User: The target is a bacteriocin immunity protein from Lactobacillaceae: MSTQSQITQTQVLDAISRAALMLERQDAAQSGLQLLLNEFRRSLLQTSGQAATTVLYHGKIKSYLLQHPSNYPDSVAALSSLLDHFVAAQ

The starting nanobody, numbered sequentially along its chain, is: QLQLVESGGGLVQAGGSMRLSCAASGFIINARLGWHRQAPGKQRELVAKIYEGIAGYDDSVKGRFTISRDNTKNTVYLQMNSLKVEDTAVYYCAAKKFENGDLKQYWGQGTQVTVSS

Modelled complex:
Amino acid sequence: MSTQSQITQTQVLDAISRAALMLERQDAAQSGLQLLLNEFRRSLLQTSGQAATTVLYHGKIKSYLLQHPSNYPDSVAALSSLLDHFVAAQ
Amino acid sequence: QLQLVESGGGLVQAGGSMRLSCAASGFIINARLGWHRQAPGKQRELVAKIYEGIAGYDDSVKGRFTISRDNTKNTVYLQMNSLKVEDTAVYYCAAKKFENGDLKQYWGQGTQVTVSS
């Protein structure tokens, strides 16, 4: 049984922002992740289906990180962990 | 549009210190702020960045430079200590923030820092 607090859309949006803002475009892996996170954030702001969108982008982000290793900022791991917990509670 | 204006650059002897300031024309509380530099014949490179109190530095300046911000003055600072000749460059203030769902990057005009031996 999960002991986590409910994860809100605001918490997800904030975590996306922290990750995206600390990425560096000169690193190819980080540049690609930044584009994906910009898309995720924009989609969440424009949809009524926030939970489904979050599940979809969790999968995209997890796949991306496995395929594109880099020295990502800590905020990327924090986002990934937040999304893991979000999806587990669905 | 956010405008950034750097000040505090000039000539300094190696081993000396200098503080750069960057005044913003709008709110910076939700922005990632940073300093970049460009030496003659080189590409512009990140020196320091800060978002929500979390700072990051290029390895070449770690321990010598400190980025900070004052949200009440809409100002970001770069304290540069133990300066070396290789720190000579034009230093640019930068801000990155989300606007209307898009990530936007803003640059100042730059300020010259010259470190003499």

Model: All structures and binding outcomes here are computer predictions, not measurements.

User: The binder's D102, in CDR3, forms a salt bridge with target R42. Is D102Q predicted to give a stronger binder, a weaker one, or no change?

Model: A weaker one. Q102 makes no lasting target contact, probably because a neutral amide cannot replace the charge pairing. The starting design stays the reference, the best so far, on which each step builds.

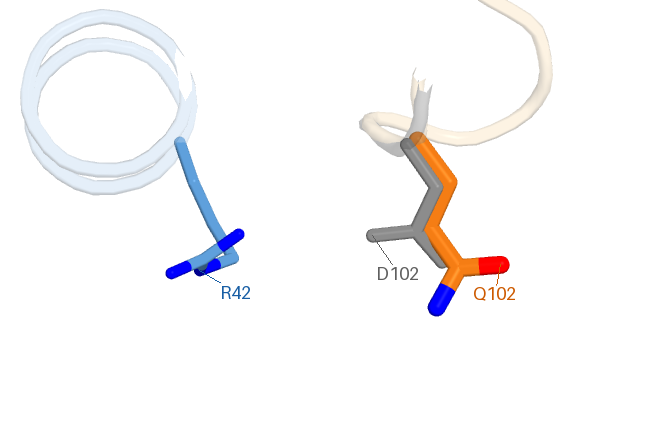
D102Q beside target R42, with the old side chain gray, the new one orange and target residues blue. These views use one predicted model apiece and draw its polar contacts as dashes; the text counts only contacts that most of the models share.

User: Binder R32 lies against target L21 and M22 and pairs with E24, while binder G101 grazes target R41, R42 and L45. Does R32P+G101R+D102P make the association less stable?

Model: Yes, it is predicted to be far less stable, with no reliable bound arrangement. The prolines remove charged partners and may distort the loops, and R101 may repel the target's arginines. These effects cannot be separated.

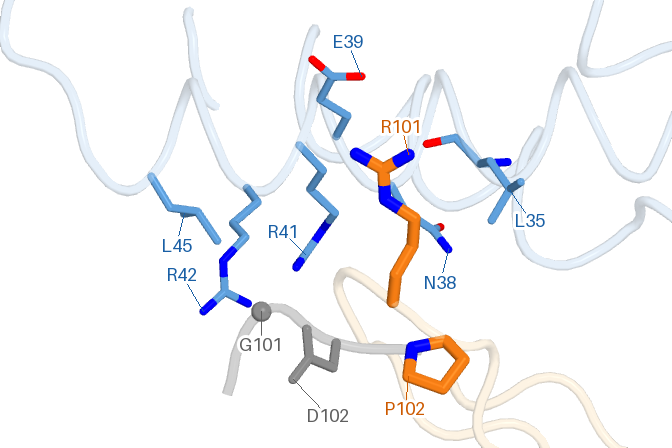
G101R+D102P overlaid on the reference pose, near target R41, R42 and L45.

User: How would binding shift with D102E, which lengthens the acid paired with target R42?

Model: It would likely weaken. E102 keeps the charge but loses the salt bridge, suggesting that aspartate's shorter reach matters too.

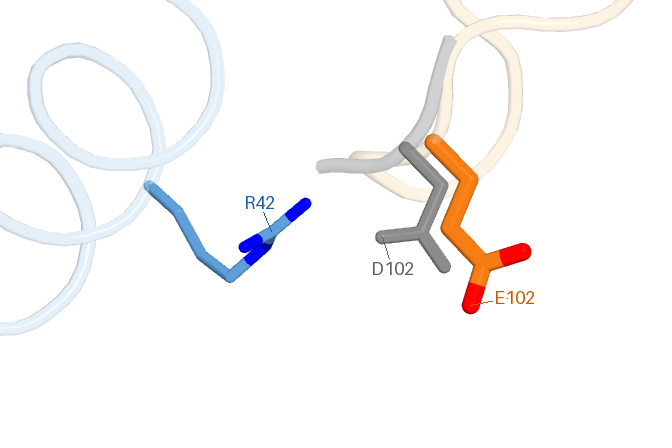
D102E beside target R42.

User: Binder F98, in CDR3, nestles among target S17, A20, L21, N38 and R41. Any binding benefit from F98Q?

Model: None. It is a large predicted liability, and the binder's placement becomes uncertain. A flexible, polar glutamine probably cannot fill the space between the target's helices as the ring does.

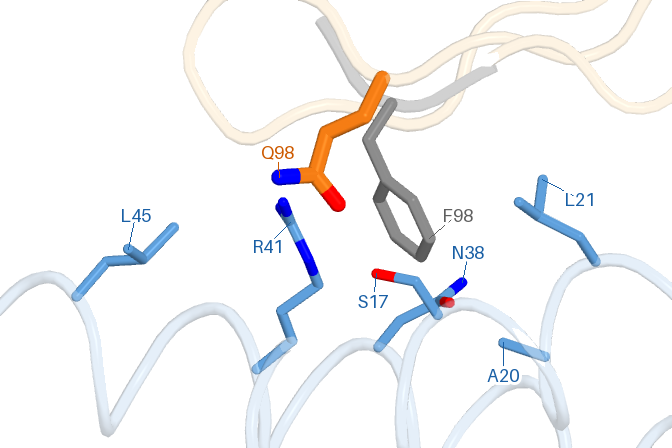
F98Q overlaid on the reference pose, among target S17, A20, L21, N38 and R41.

User: Binder Y51, in CDR2, rests on target R18 and L21, while binder G101 and D102 face target R42. Does Y51T+G101A+D102L disrupt the association?

Model: Yes, the modelled association suffers. T51 meets target M22, A101 meets target R42, and binder N100 gains a backbone hydrogen bond to target R41. The losses probably outweigh this: the R42 salt bridge, binder K96's hydrogen bond to target L23, and binder L103's contact with target Q34.

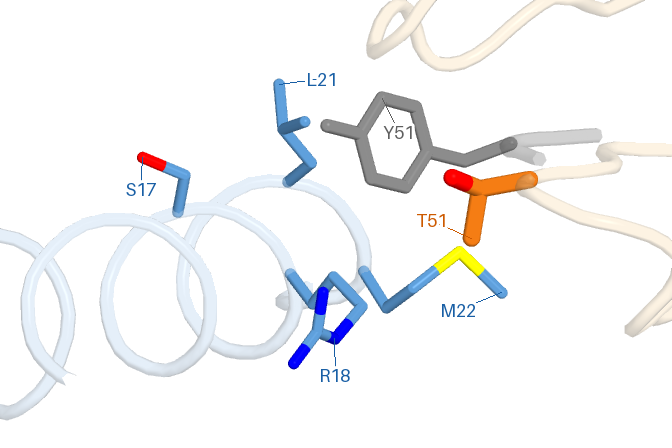
Y51T near target R18, L21 and M22.

User: Binder R32, in CDR1, contacts target L21 and M22 and forms a salt bridge with E24. Where does R32A fall: stronger, weaker or unchanged?

Model: Stronger, by prediction, so R32A joins the reference. A32 keeps only the L21 contact, but binder L103 now reaches target A20 and L21, and binder R44 gains a backbone hydrogen bond to target Q26. Removing bulk may let the surfaces settle together, repaying the lost salt bridge.

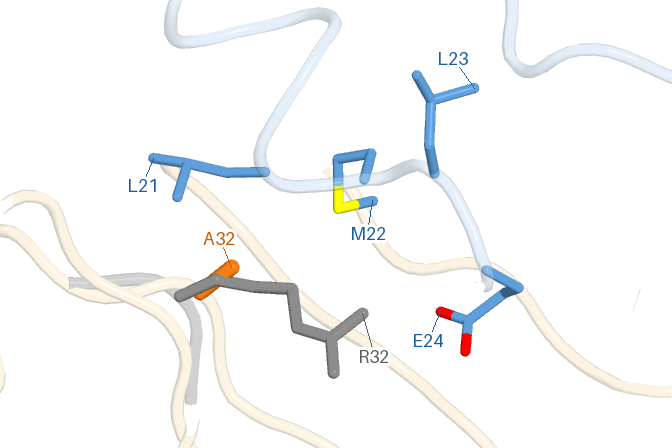
R32A near target L21, M22 and E24.

User: Binder Y51 now lies against target R18, L21 and M22. Does Y51W destabilize the complex?

Model: Yes, predicted stability falls sharply, and no dependable pose emerges. Tryptophan's larger ring may not fit against this helix.

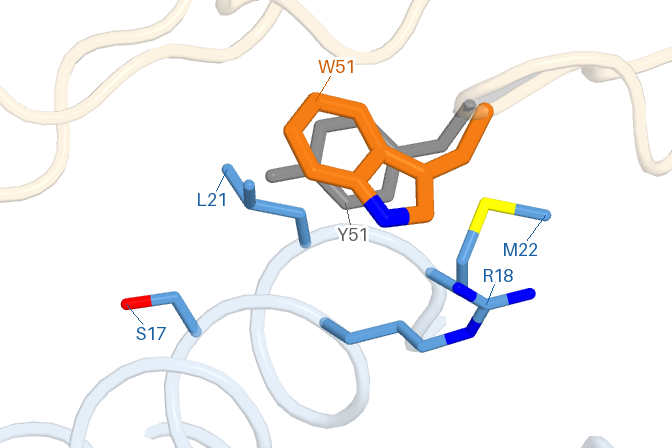
Y51W near target R18, L21 and M22.

User: With Y51 on that helix, binder I54 skims target M22, and binder G101 skims target N38, R41 and R42. How would binding respond to Y51E+I54F+G101Q?

Model: It would likely weaken, despite new contacts. F54 reaches target D74 and S75, and Q101 touches target R42 and hydrogen-bonds to Q46. However, E51 no longer covers target L21, and binder L103 leaves target A20. Losing that nonpolar packing may be the greater cost, though no mutation is isolated.

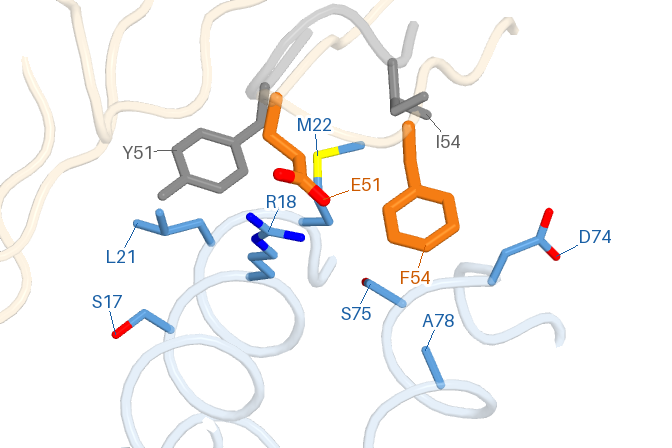
Y51E+I54F near target R18, L21, M22, D74 and S75.

User: In the R32A reference, binder F98 touches target S17, L21 and R41. Does F98Q offer any benefit here?

Model: No, it is again a severe predicted liability, leaving the pose unresolved. The ring seems necessary in both backgrounds.

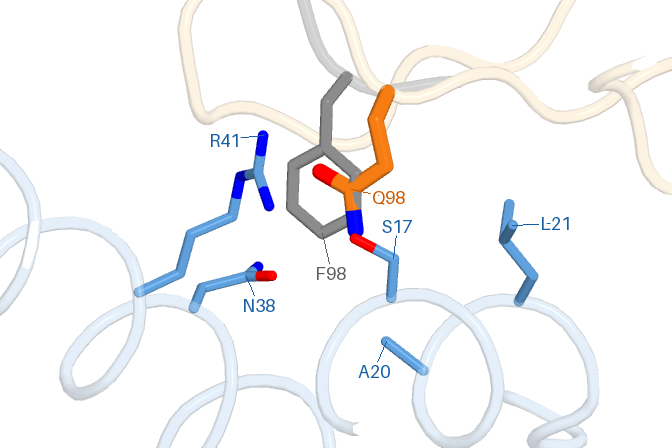
F98Q among target S17, L21 and R41.

User: Binder A32 touches target L21, binder E52 pairs with target R18, and binder G101 brushes target R41 and R42. Does A32F+E52H+G101S disrupt the association?

Model: Yes, the predicted disruption is large, with no trustworthy contacts to inspect. Renewed bulk at position 32 and loss of the acid facing R18 are both plausible causes.

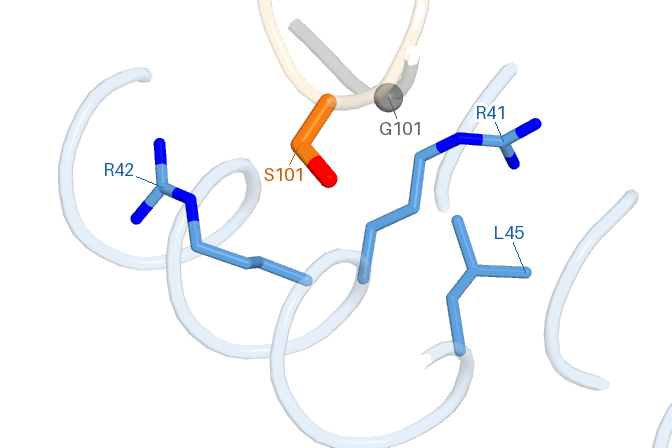
G101S near target R41, R42 and L45.

User: Binder L103 contacts target A20, L21 and Q34, with a backbone hydrogen bond to N38. A32 and D102 still meet target L21 and R42, respectively. Is A32V+D102S+L103S stronger, weaker or unchanged?

Model: Far weaker in the prediction, with no settled pose. Given the earlier steps, losing D102 is a likely contributor, but the blame cannot be divided.

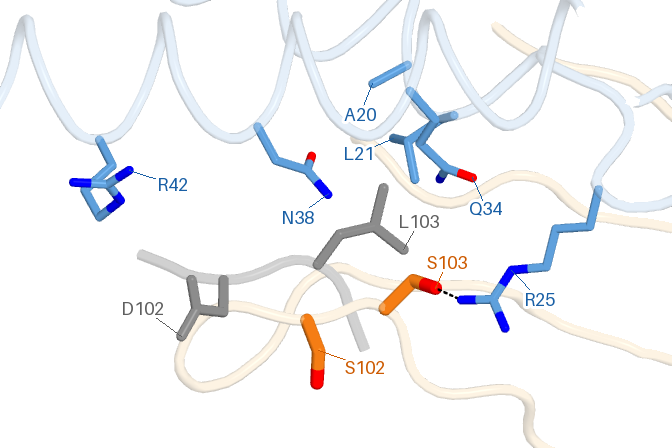
L103S+D102S near target A20, L21, Q34, N38 and R42.

User: Binder E52 pairs with target R18, binder F98 sits against target S17, L21 and R41, and binder Q105 grazes target R25. Does E52Q+F98I+Q105L make the association less stable?

Model: Yes, the computed association is much less stable, and its geometry is uncertain. Removing both a charge pair and the aromatic ring could explain this.

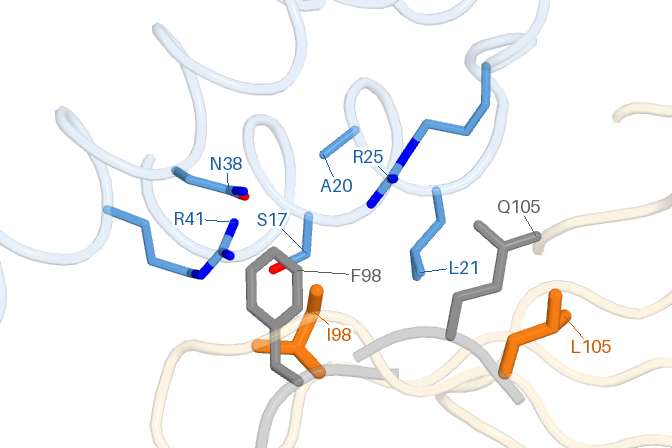
F98I+Q105L near target S17, L21, R25 and R41.

User: How would binding shift with D102S alone, replacing the partner of target R42?

Model: It would likely weaken greatly. S102 only brushes R42, and binder R44 loses its bond to target Q26. As with glutamine and glutamate, the missing salt bridge is the probable cause.

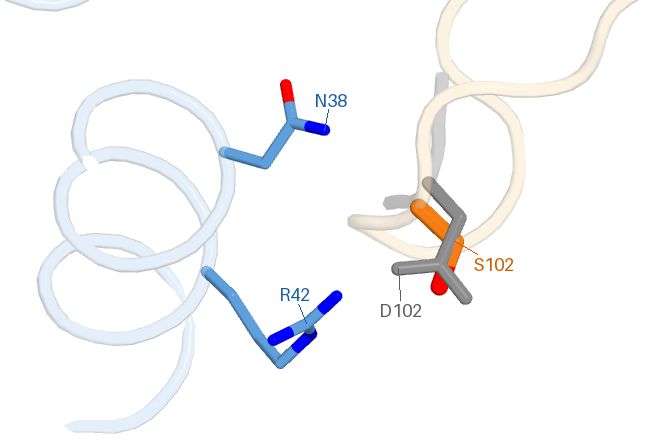
D102S near target N38 and R42.

User: Binder G101, in CDR3, makes only glancing contact with target N38, R41 and R42. Any benefit from G101L?

Model: Yes, a predicted benefit, and the reference becomes R32A+G101L. L101 lies against target R42, L45 and Q46. Binder N100 gains a backbone hydrogen bond to target R41, although binder R44 loses its bond to target Q26. Leucine probably covers nonpolar helix surface that glycine leaves bare. Earlier substitutions here came with other mutations, which may have masked any benefit.

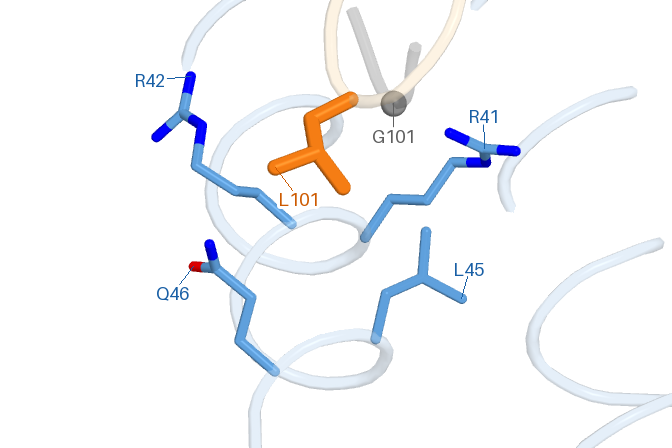
G101L near target R41, R42, L45 and Q46.

User: Binder G56, in CDR2, has no persistent target contact. Does G56K disrupt the association?

Model: No, predicted association is about the same, so the reference stands. K56 only skims target M22 and D74. Binder K96 trades a hydrogen bond to target L21 for one to Q34, and binder L46 leaves target E24, so gains and losses may cancel.

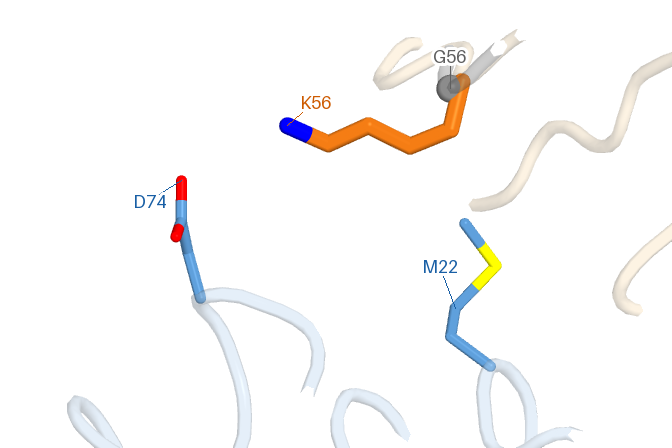
G56K near target M22 and D74.

User: Binder N30 grazes target L21, binder F98 contacts target S17, A20, L21 and R41, and binder L101 covers target R42, L45 and Q46. Is N30E+F98I+L101D stronger, weaker or unchanged?

Model: Predicted binding is far weaker, with no credible pose. Isoleucine may substitute poorly for the flat ring, and aspartate may suit target L45 badly, but neither effect is isolated.

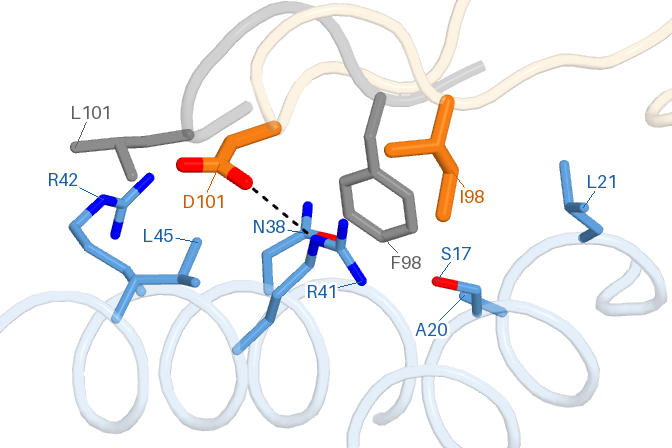
F98I+L101D near target L21, R41, R42 and L45.

User: Binder L103 touches target A20, L21 and Q34 and bonds through its backbone to N38. Binder Q105 hydrogen-bonds to target R25, and G56 has no regular partner. Does G56K+L103S+Q105E destabilize the complex?

Model: No, it is predicted to become more stable, and all three mutations join the reference. K56 hydrogen-bonds to the backbone of target N71, S103 bonds to target Q34 and N38, and E105 only brushes target R25. Binder H36 gains a bond to target E24. Binder K49 switches from the target backbone at M22 to L21 and L23, while binder K96 loses its bond to L21.

The rearranged polar network may explain the gain. G56K alone changes little, so the other mutations seem to matter, but none can take sole credit.

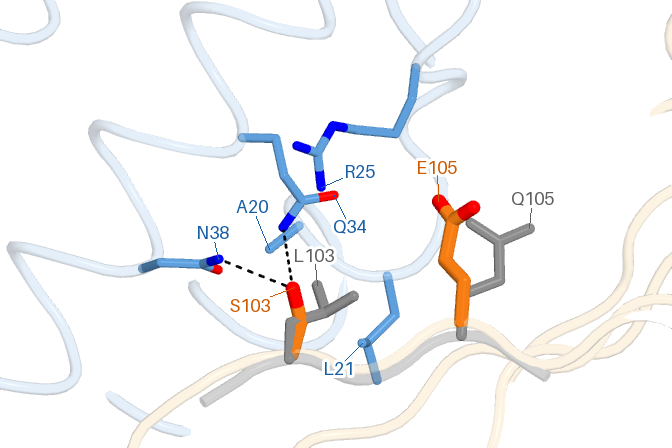
L103S+Q105E near target R25, Q34 and N38.

User: Binder K97, in CDR3, lightly touches target L21. How would binding shift with K97R?

Model: It would probably not shift, and the reference stands. R97 makes the same marginal contact with the same charge, which likely explains the tolerance.

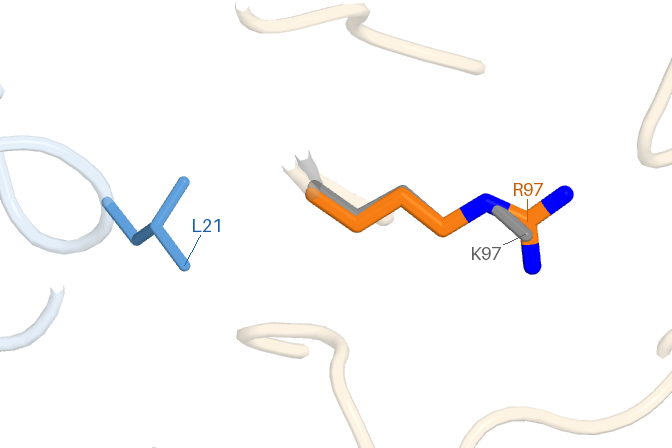
K97R beside target L21.

User: Which design is best overall, and what does this target want from a binder?

Model: R32A+G56K+G101L+L103S+Q105E has a confidently modelled interface and is predicted to bind far better than the start: QLQLVESGGGLVQAGGSMRLSCAASGFIINAALGWHRQAPGKQRELVAKIYEGIAKYDDSVKGRFTISRDNTKNTVYLQMNSLKVEDTAVYYCAAKKFENLDSKEYWGQGTQVTVSS

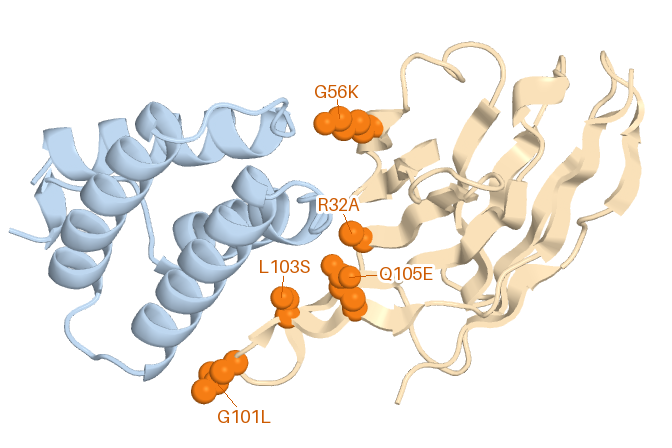
The final complex, with the target pale blue, the binder pale orange and side chains that differ from the start as orange spheres.

The predictions favor nonpolar cover across two target helices: binder F98 between target L21 and R41, binder Y51 over target R18, L21 and M22, and binder L101 against target L45. Binder position 32, beside target L21, does best with a small alanine.

Around this core, they favor well-placed charges: binder D102 with target R42, binder E52 with target R18, and binder K49 with target E24. Binder H36, K56, K96, S103 and the N100 backbone add hydrogen bonds, though their individual worth is unclear.

The predictions argue against replacing F98, enlarging Y51 to tryptophan, or changing D102, even to glutamate. They also disfavor giving up these central contacts in exchange for new ones at the edge.